The target is a DUF2262 domain-containing protein from Eubacteriales.

Target sequence: MIKFDEELELYTTEIDGVIFTWEEEPPKDAEEQAAEAAANYRERLPEIIAFMLPSLRQMYGEVTAEEAARKIGRPSIDLDAGQVSYCEQRFDDMHIFSFEFSGDDFQELDYLSIDG

Starting nanobody, numbered sequentially along the chain: DVQLVESGGGLVQPGGSLRLSCAASESIKKFIFTAWYRQGPGEQRELVAVILKDLKTKYADSVKGRFTISRDNAKNMVYLLMSNLRPEDTAVYYCNRGSRGPWGQGTQVTVSS

Computed backbone of the complex, before any changes:
Amino acid sequence: MIKFDEELELYTTEIDGVIFTWEEEPPKDAEEQAAEAAANYRERLPEIIAFMLPSLRQMYGEVTAEEAARKIGRPSIDLDAGQVSYCEQRFDDMHIFSFEFSGDDFQELDYLSIDG
Amino acid sequence: DVQLVESGGGLVQPGGSLRLSCAASESIKKFIFTAWYRQGPGEQRELVAVILKDLKTKYADSVKGRFTISRDNAKNMVYLLMSNLRPEDTAVYYCNRGSRGPWGQGTQVTVSS
């Protein structure tokens, strides 16, 4: 169920460990869209990890796909912006990971950032 | 194009306090994070404090317990409250939504007796 968080001033929900946010009132079918995106994220996770691994290895040394999957934490997805962020990653205390996607199934990934 | 403008710096004695302000030209609640950085004389720019979209905060070890970052969505402002200032905190302070440019002018903080 999508709820408006008064402190954040954002609409939010979480589906199967995937966080979604909206700045404006979401469309009526937003929960269905989010459920589809959460399922697609989970199905695509191995490819998402493969996309992230070169940058993670450059920053943190030897990193396996299994370690990355465990340590990147819950994604936060902004469907309107086509952006995924990881503010709960456990590789260090100060960096935020993010990337952009297009489409509804995460096949087009770009602009990976490890920043903080 | 989002503009971030720093203000509030000045000269302060050791042990003093200052509040820095970061004014944004558009809604800051959509940023994945906003952060304060600082660059001391002859030093590399370093991360000082981060505030995330969900309002969680993170701090460099050198400022934990002394500095507080906060955000006011209605005013599109991010603040850095600096307490118990030390000479080592002397730097130009910058706010940004990433460690890449572009950088603003920053605001000078000088801590000296």

All structures here were modeled, so every effect on binding is a prediction rather than a measurement.

## Variant 1: V50Y

V50Y, in CDR2, was predicted to stabilize the complex. The binder's Val50 had only grazed target Met94 and Ile96. Tyrosine hydrogen-bonded to the Met94 backbone and packed against target Gly116, suggesting that the site had room for a longer side chain with a polar tip. Elsewhere, binder Lys53 gained a salt bridge to target Glu23, while binder Lys56 lost one to target Glu88. This variant became the working design.

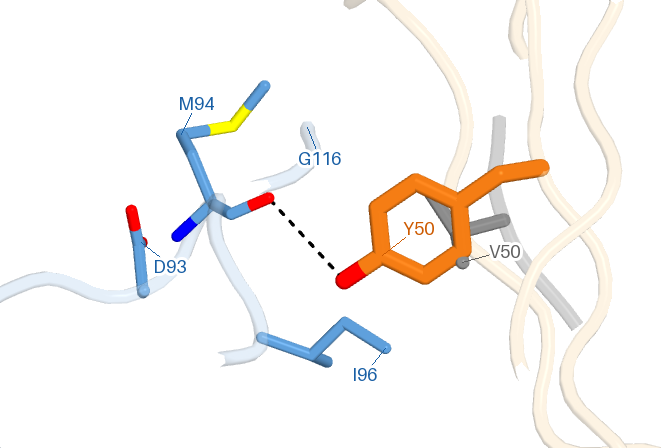
V50Y near target Asp93, Met94, Ile96 and Gly116, with the old side chain in gray, the new one in orange and target residues in blue. Throughout, dashed lines are the polar contacts of just the one model drawn; the text counts only contacts that most of the models share.

## Variant 2: S99E

S99E, in CDR3, was expected to leave affinity about the same. Glutamate kept the binder's backbone hydrogen bond to target Asp115 but lost the one from the serine side chain. It packed on target Ser113 and bonded to the backbone of Ile114, gains that may have been offset by placing a negative charge beside Asp115. Ser99 was retained.

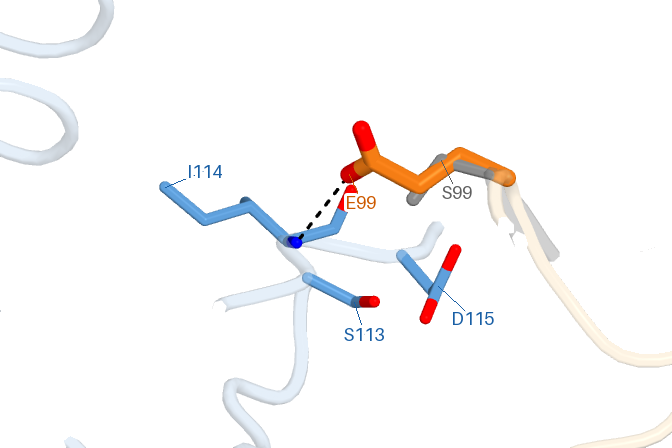
S99E beside target Ser113, Ile114 and Asp115.

## Variant 3: L55Y

The CDR2 change L55Y was predicted neither to help nor to hurt appreciably. Leucine had packed against target loop residues Glu7 and Leu8. Tyrosine kept the Leu8 contact and traded Glu7 for a hydrogen bond to Glu9, while binder Lys29 lost its bond to the target's Glu23 backbone. The exchange appeared roughly even, and the working design stood.

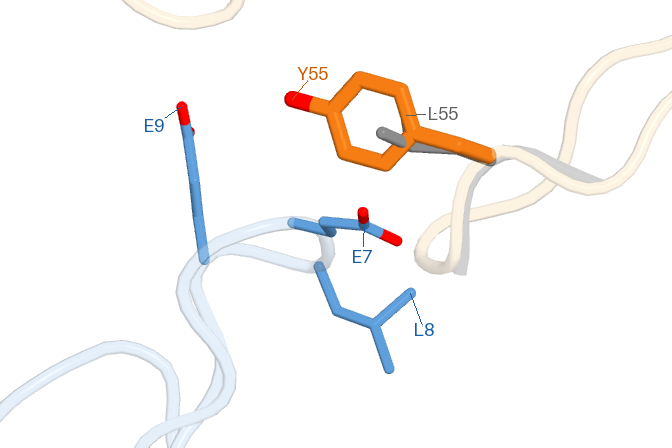
L55Y with target Glu7, Leu8 and Glu9.

## Variant 4: K29F/F33N

Together, the CDR1 changes K29F/F33N were predicted to destabilize the complex severely. No reliable binding pose emerged, so only the old contacts offered clues. Binder Lys29 had packed against target Glu9 and Glu23 and bonded to their backbones, and Phe33 had covered target Ile96, Asp115 and Gly116. Losing either a positive charge among acidic residues or a broad aromatic surface could have been responsible. Neither change was kept.

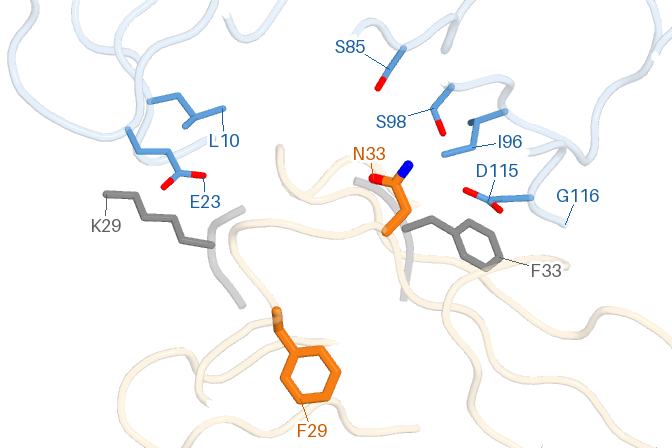
K29F/F33N with target residues including Leu10, Glu23, Ile96, Asp115 and Gly116.

## Variant 5: D54K/L55I

A large drop in affinity was expected for D54K/L55I in CDR2. Binder position 54 went from packing on target Leu8 to forming a salt bridge with Glu9, and position 55 shifted from target Glu7 and Leu8 to Leu8 and Leu10. Binder Lys53 lost its own contact with Leu10. The rearranged loop may have fitted less well despite the favorable charge pair, but the contacts did not explain so large a loss. The pair was dropped.

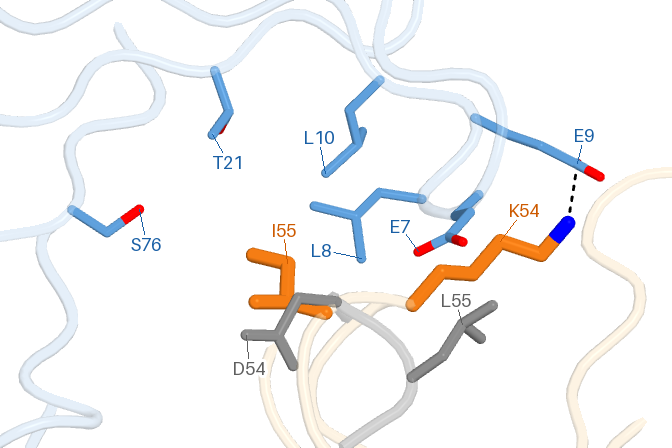
D54K/L55I near target Glu7, Leu8, Glu9 and Leu10.

## Variant 6: F33I/R100K

F33I/R100K, spanning CDR1 and CDR3, was expected to hurt badly. Of the target residues under the Phe33 ring, isoleucine kept only Asp115. Binder Arg100 had made a salt bridge with target Glu100 and hydrogen bonds to Ser98, Ser113 and the Tyr111 backbone, whereas lysine merely brushed Leu112 and Ser113. Lysine preserves the charge but lacks arginine's wide array of hydrogen-bond donors. Either loss could have mattered, and both original residues stayed.

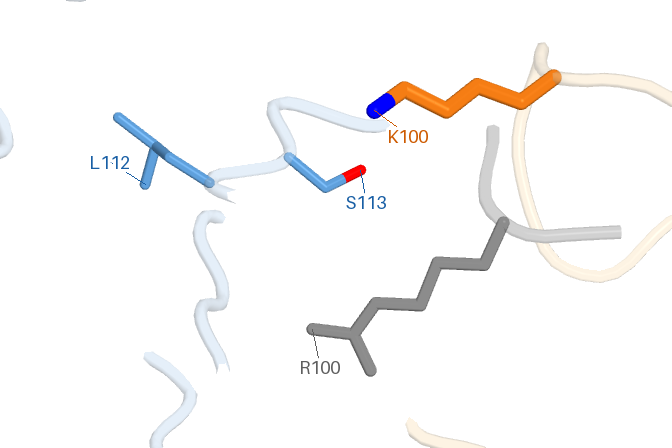
R100K near target Leu112 and Ser113, with the old binder laid onto the new pose.

## Variant 7: F33N

On its own, F33N was predicted to destabilize the complex greatly, and modeling again found no dependable pose. A small, polar asparagine probably could not replace the binder's CDR1 ring against target Ile96, Asp115 and Gly116. This change was thus sufficient to account for variant 4, leaving the effect of K29F unknown. Phe33 remained.

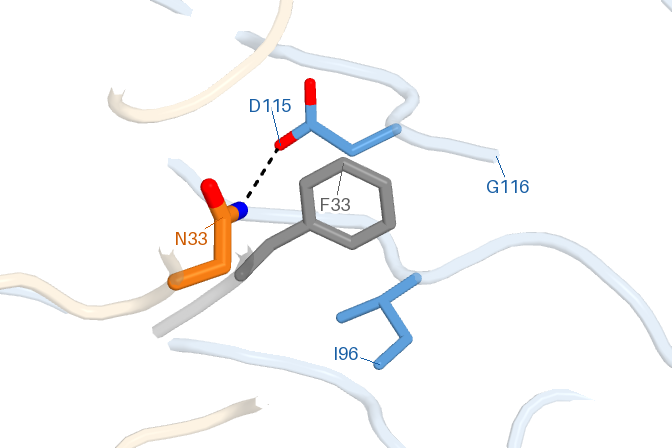
F33N with target Ile96, Asp115 and Gly116.

## Variant 8: Y50R

Y50R was expected to reduce affinity sharply. Arginine in this CDR2 position still hydrogen-bonded to the target's Met94 backbone, but it packed on Ile96 instead of Gly116. Binder Leu47 also lost Gly116, and binder Arg100 lost its salt bridge to target Glu100. The backbone bond alone was apparently not enough, and a neutral ring seemed to suit this partly hydrophobic site better than a flexible, charged chain. The working design kept Tyr50.

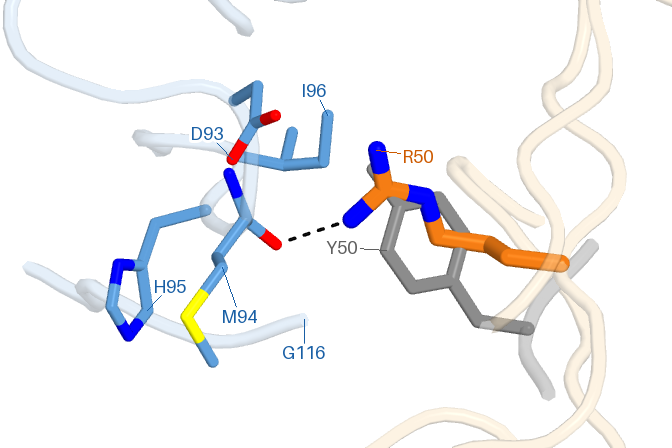
Y50R among target Asp93, Met94, His95, Ile96 and Gly116.

## Variant 9: Y50V/K58R

The prediction for Y50V/K58R, both in CDR2, was a much less stable complex. Valine gave up the tyrosine's contacts with target Met94 and Gly116 and scarcely reached Ile96. Binder Lys58 had held target Asp93 through a salt bridge and a backbone hydrogen bond. Arginine only packed against that residue, bonding instead to the target backbone at Cys87 and His95. Given variant 1, the reversion probably contributed, while the share of K58R remained uncertain. Both were discarded.

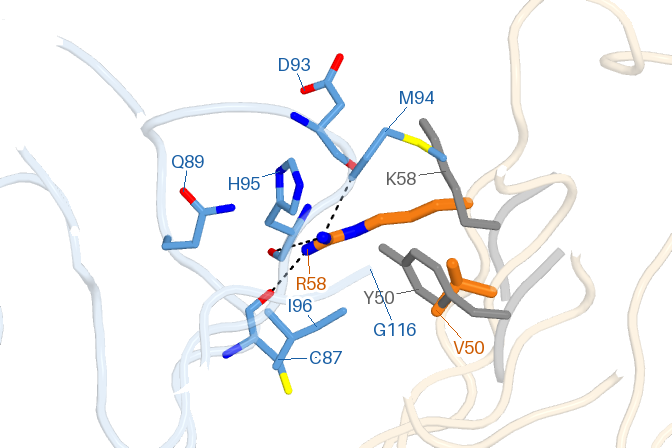
Y50V/K58R with target Cys87, Asp93, Met94, His95, Ile96 and Gly116.

## Variant 10: I32T/G98D

Little change in affinity was expected from I32T/G98D. In CDR1, threonine replaced the isoleucine's packing on target Gln83 and Ser85 with a hydrogen bond to Gln83, a plausible fit for these polar strand residues. In CDR3, aspartate put a like charge near target Asp115, which glycine had hardly contacted. The effects may have canceled, or both may have been small. The working design was unchanged.

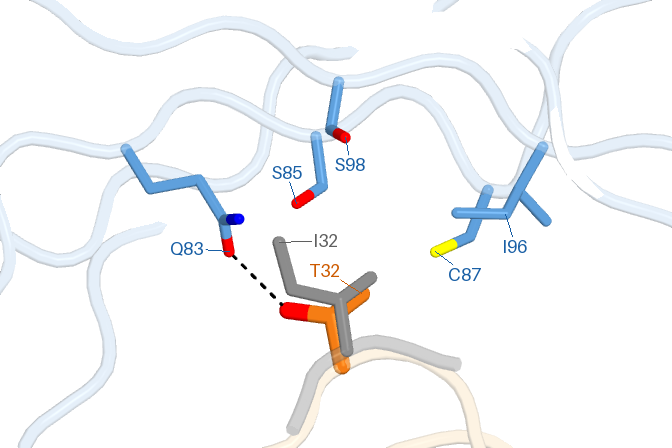
I32T near target Gln83, Ser85 and Cys87.

## Variant 11: I32V/K53Y

I32V/K53Y was expected to enhance affinity. The shorter Val32 in CDR1 kept target Ser85 but no longer reached Gln83. In CDR2, Lys53 had packed on target Leu10 and formed salt bridges with Glu23 and Asp78. Tyrosine instead lay against target Thr21, Ser76 and Cys87 and hydrogen-bonded to Ser76, while binder Ser27 picked up a bond to Glu23. A ring on these small, uncharged residues may have been worth more than the salt bridges, although neither change was tested alone. Both entered the working design.

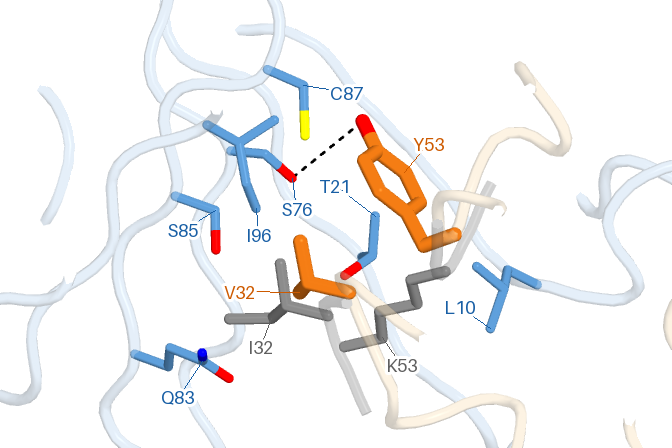
I32V/K53Y with target Leu10, Thr21, Ser76, Gln83, Ser85 and Cys87.

## Variant 12: F33Y/L55V

F33Y/L55V was predicted to destabilize the complex. Tyr33 in CDR1 gained a hydrogen bond to the target's Gly116 backbone but lost the packing on Ile96, and binder Tyr37 lost its own bond to Gly116. Val55 in CDR2 still touched target Glu7 and Leu8, yet nearby Tyr53 shifted its packing from target Ser76 and Cys87 to Leu8 and Leu10. Either the added hydroxyl or the shorter, branched valine could have disturbed the fit. Neither was carried forward.

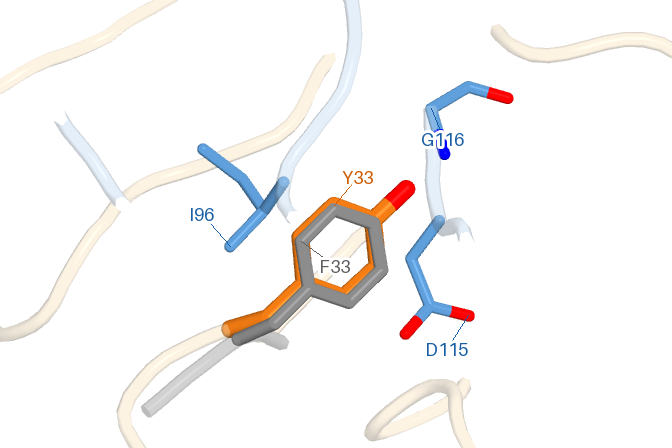
F33Y beside target Ile96, Asp115 and Gly116.

## Variant 13: K29N/L52F

With K29N/L52F, affinity was expected to fall steeply, and no trustworthy pose was obtained. Lys29 in CDR1 had rested against target Glu9 and Glu23, and Leu52 in CDR2 against target Cys87 and Ile96. Asparagine removed length and positive charge, while phenylalanine may have crowded a patch that leucine already filled. The two effects could not be separated, and the pair was set aside.

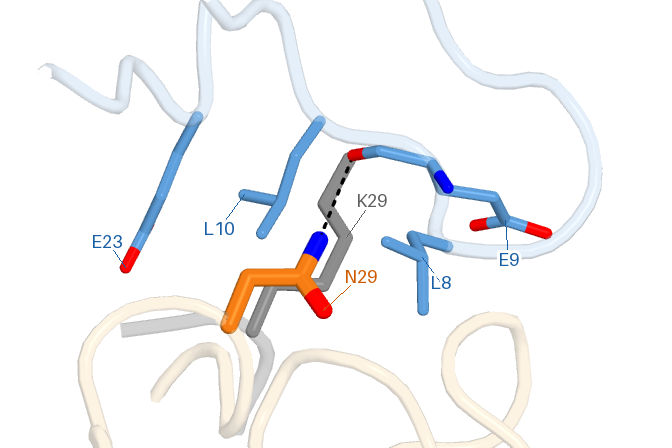
K29N near target Leu8, Glu9, Leu10 and Glu23.

## Variant 14: S27T/G98L

S27T/G98L was predicted to hurt greatly and left the binder without a credible pose. Ser27 in CDR1 had hydrogen-bonded to target Glu23, and Gly98 in CDR3 had lain just within reach of target Asp115. Threonine retains a hydroxyl, so the bulk of leucine was a plausible cause, but that was uncertain because aspartate had been tolerated there in variant 10. The working design kept Ser27 and Gly98.

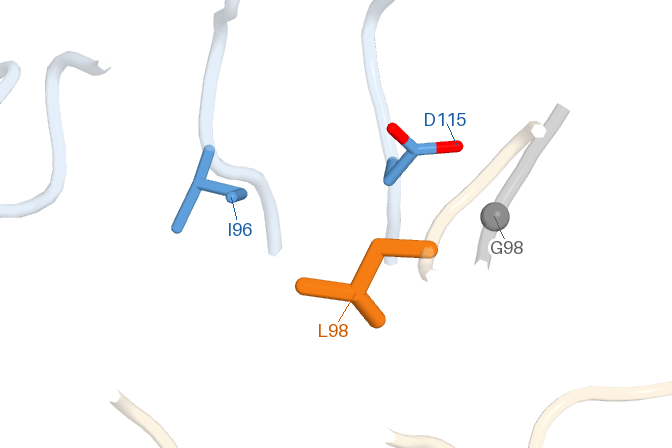
G98L near target Ile96 and Asp115, with the variant laid onto the earlier design's pose.

## Variant 15: S99E

S99E, now on the working design containing Val32 and Tyr53, was predicted to leave the stability of the complex essentially unchanged. Only the binder's backbone hydrogen bond to target Asp115 remained. Together with variant 2, this suggested that the main chain mattered more than the side chain at this CDR3 position. Ser99 stayed.

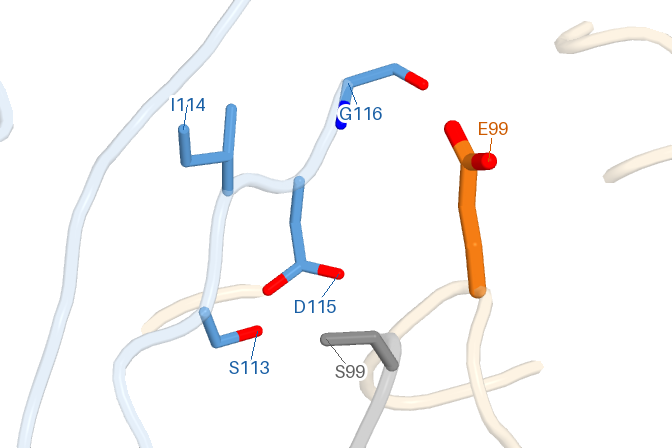
S99E with target Ser113, Ile114, Asp115 and Gly116.

## Variant 16: D54T/G101Y

D54T/G101Y was expected to help. Thr54 in CDR2 only skimmed target Leu8, as aspartate had, and Tyr101 in CDR3 made a faint contact with target Glu100 where glycine had made no lasting one. Binder Tyr53 added packing on target Leu10, and binder Arg100 on target Tyr111. The changed residues' own contacts explained little, though removing a negative charge near an acidic target loop may have contributed. Both changes were kept.

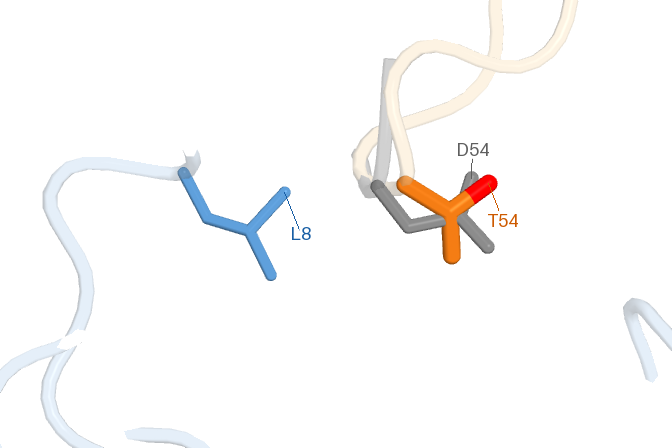
D54T beside target Leu8.

## The resulting design

Variant 16 was the best overall. It carried I32V/V50Y/K53Y/D54T/G101Y, had a confidently modeled interface, and was predicted to form a far more stable complex than the starting nanobody.

Final sequence: DVQLVESGGGLVQPGGSLRLSCAASESIKKFVFTAWYRQGPGEQRELVAYILYTLKTKYADSVKGRFTISRDNAKNMVYLLMSNLRPEDTAVYYCNRGSRYPWGQGTQVTVSS

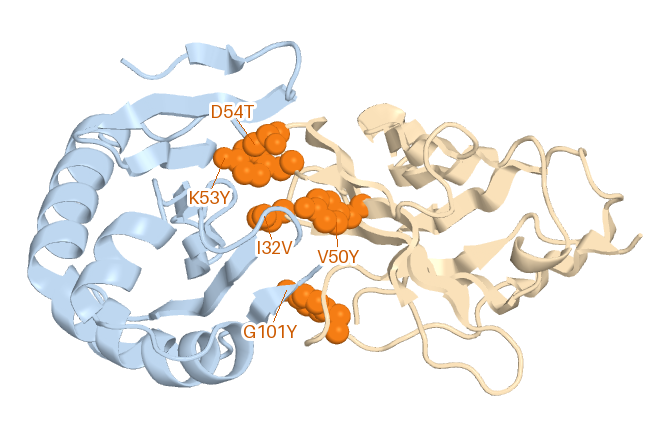
The whole final complex, with the target in pale blue, the binder in pale orange and side chains that differ from the start as orange spheres.

## What the predictions favored

The clearest preference was for aromatic side chains around target Met94, Ile96 and Gly116. Binder position 33 favored phenylalanine, and position 50 favored tyrosine, which offered both packing and a hydrogen bond to the target backbone. Tyr53 against target Thr21, Ser76 and Cys87 also appeared favorable, though it arrived with Val32.

Around these rings, the best design retained binder Leu52 on target Cys87 and Ile96, Lys29 near Glu9 and Glu23, Lys58 at Asp93, and Arg100 at Glu100. Variants replacing these residues fared far worse, but always included a second change. Binder positions 32 and 99 were more permissive, and position 55 accepted tyrosine.

The predictions argued against asparagine at binder position 33 and against valine or arginine at 50. With less certainty, they disfavored isoleucine or tyrosine at 33, β-branched residues at 55, lysine at 54 and leucine at 98. Although the target surface was acidic, adding positive charge brought no predicted gain, and the favored changes all introduced uncharged side chains.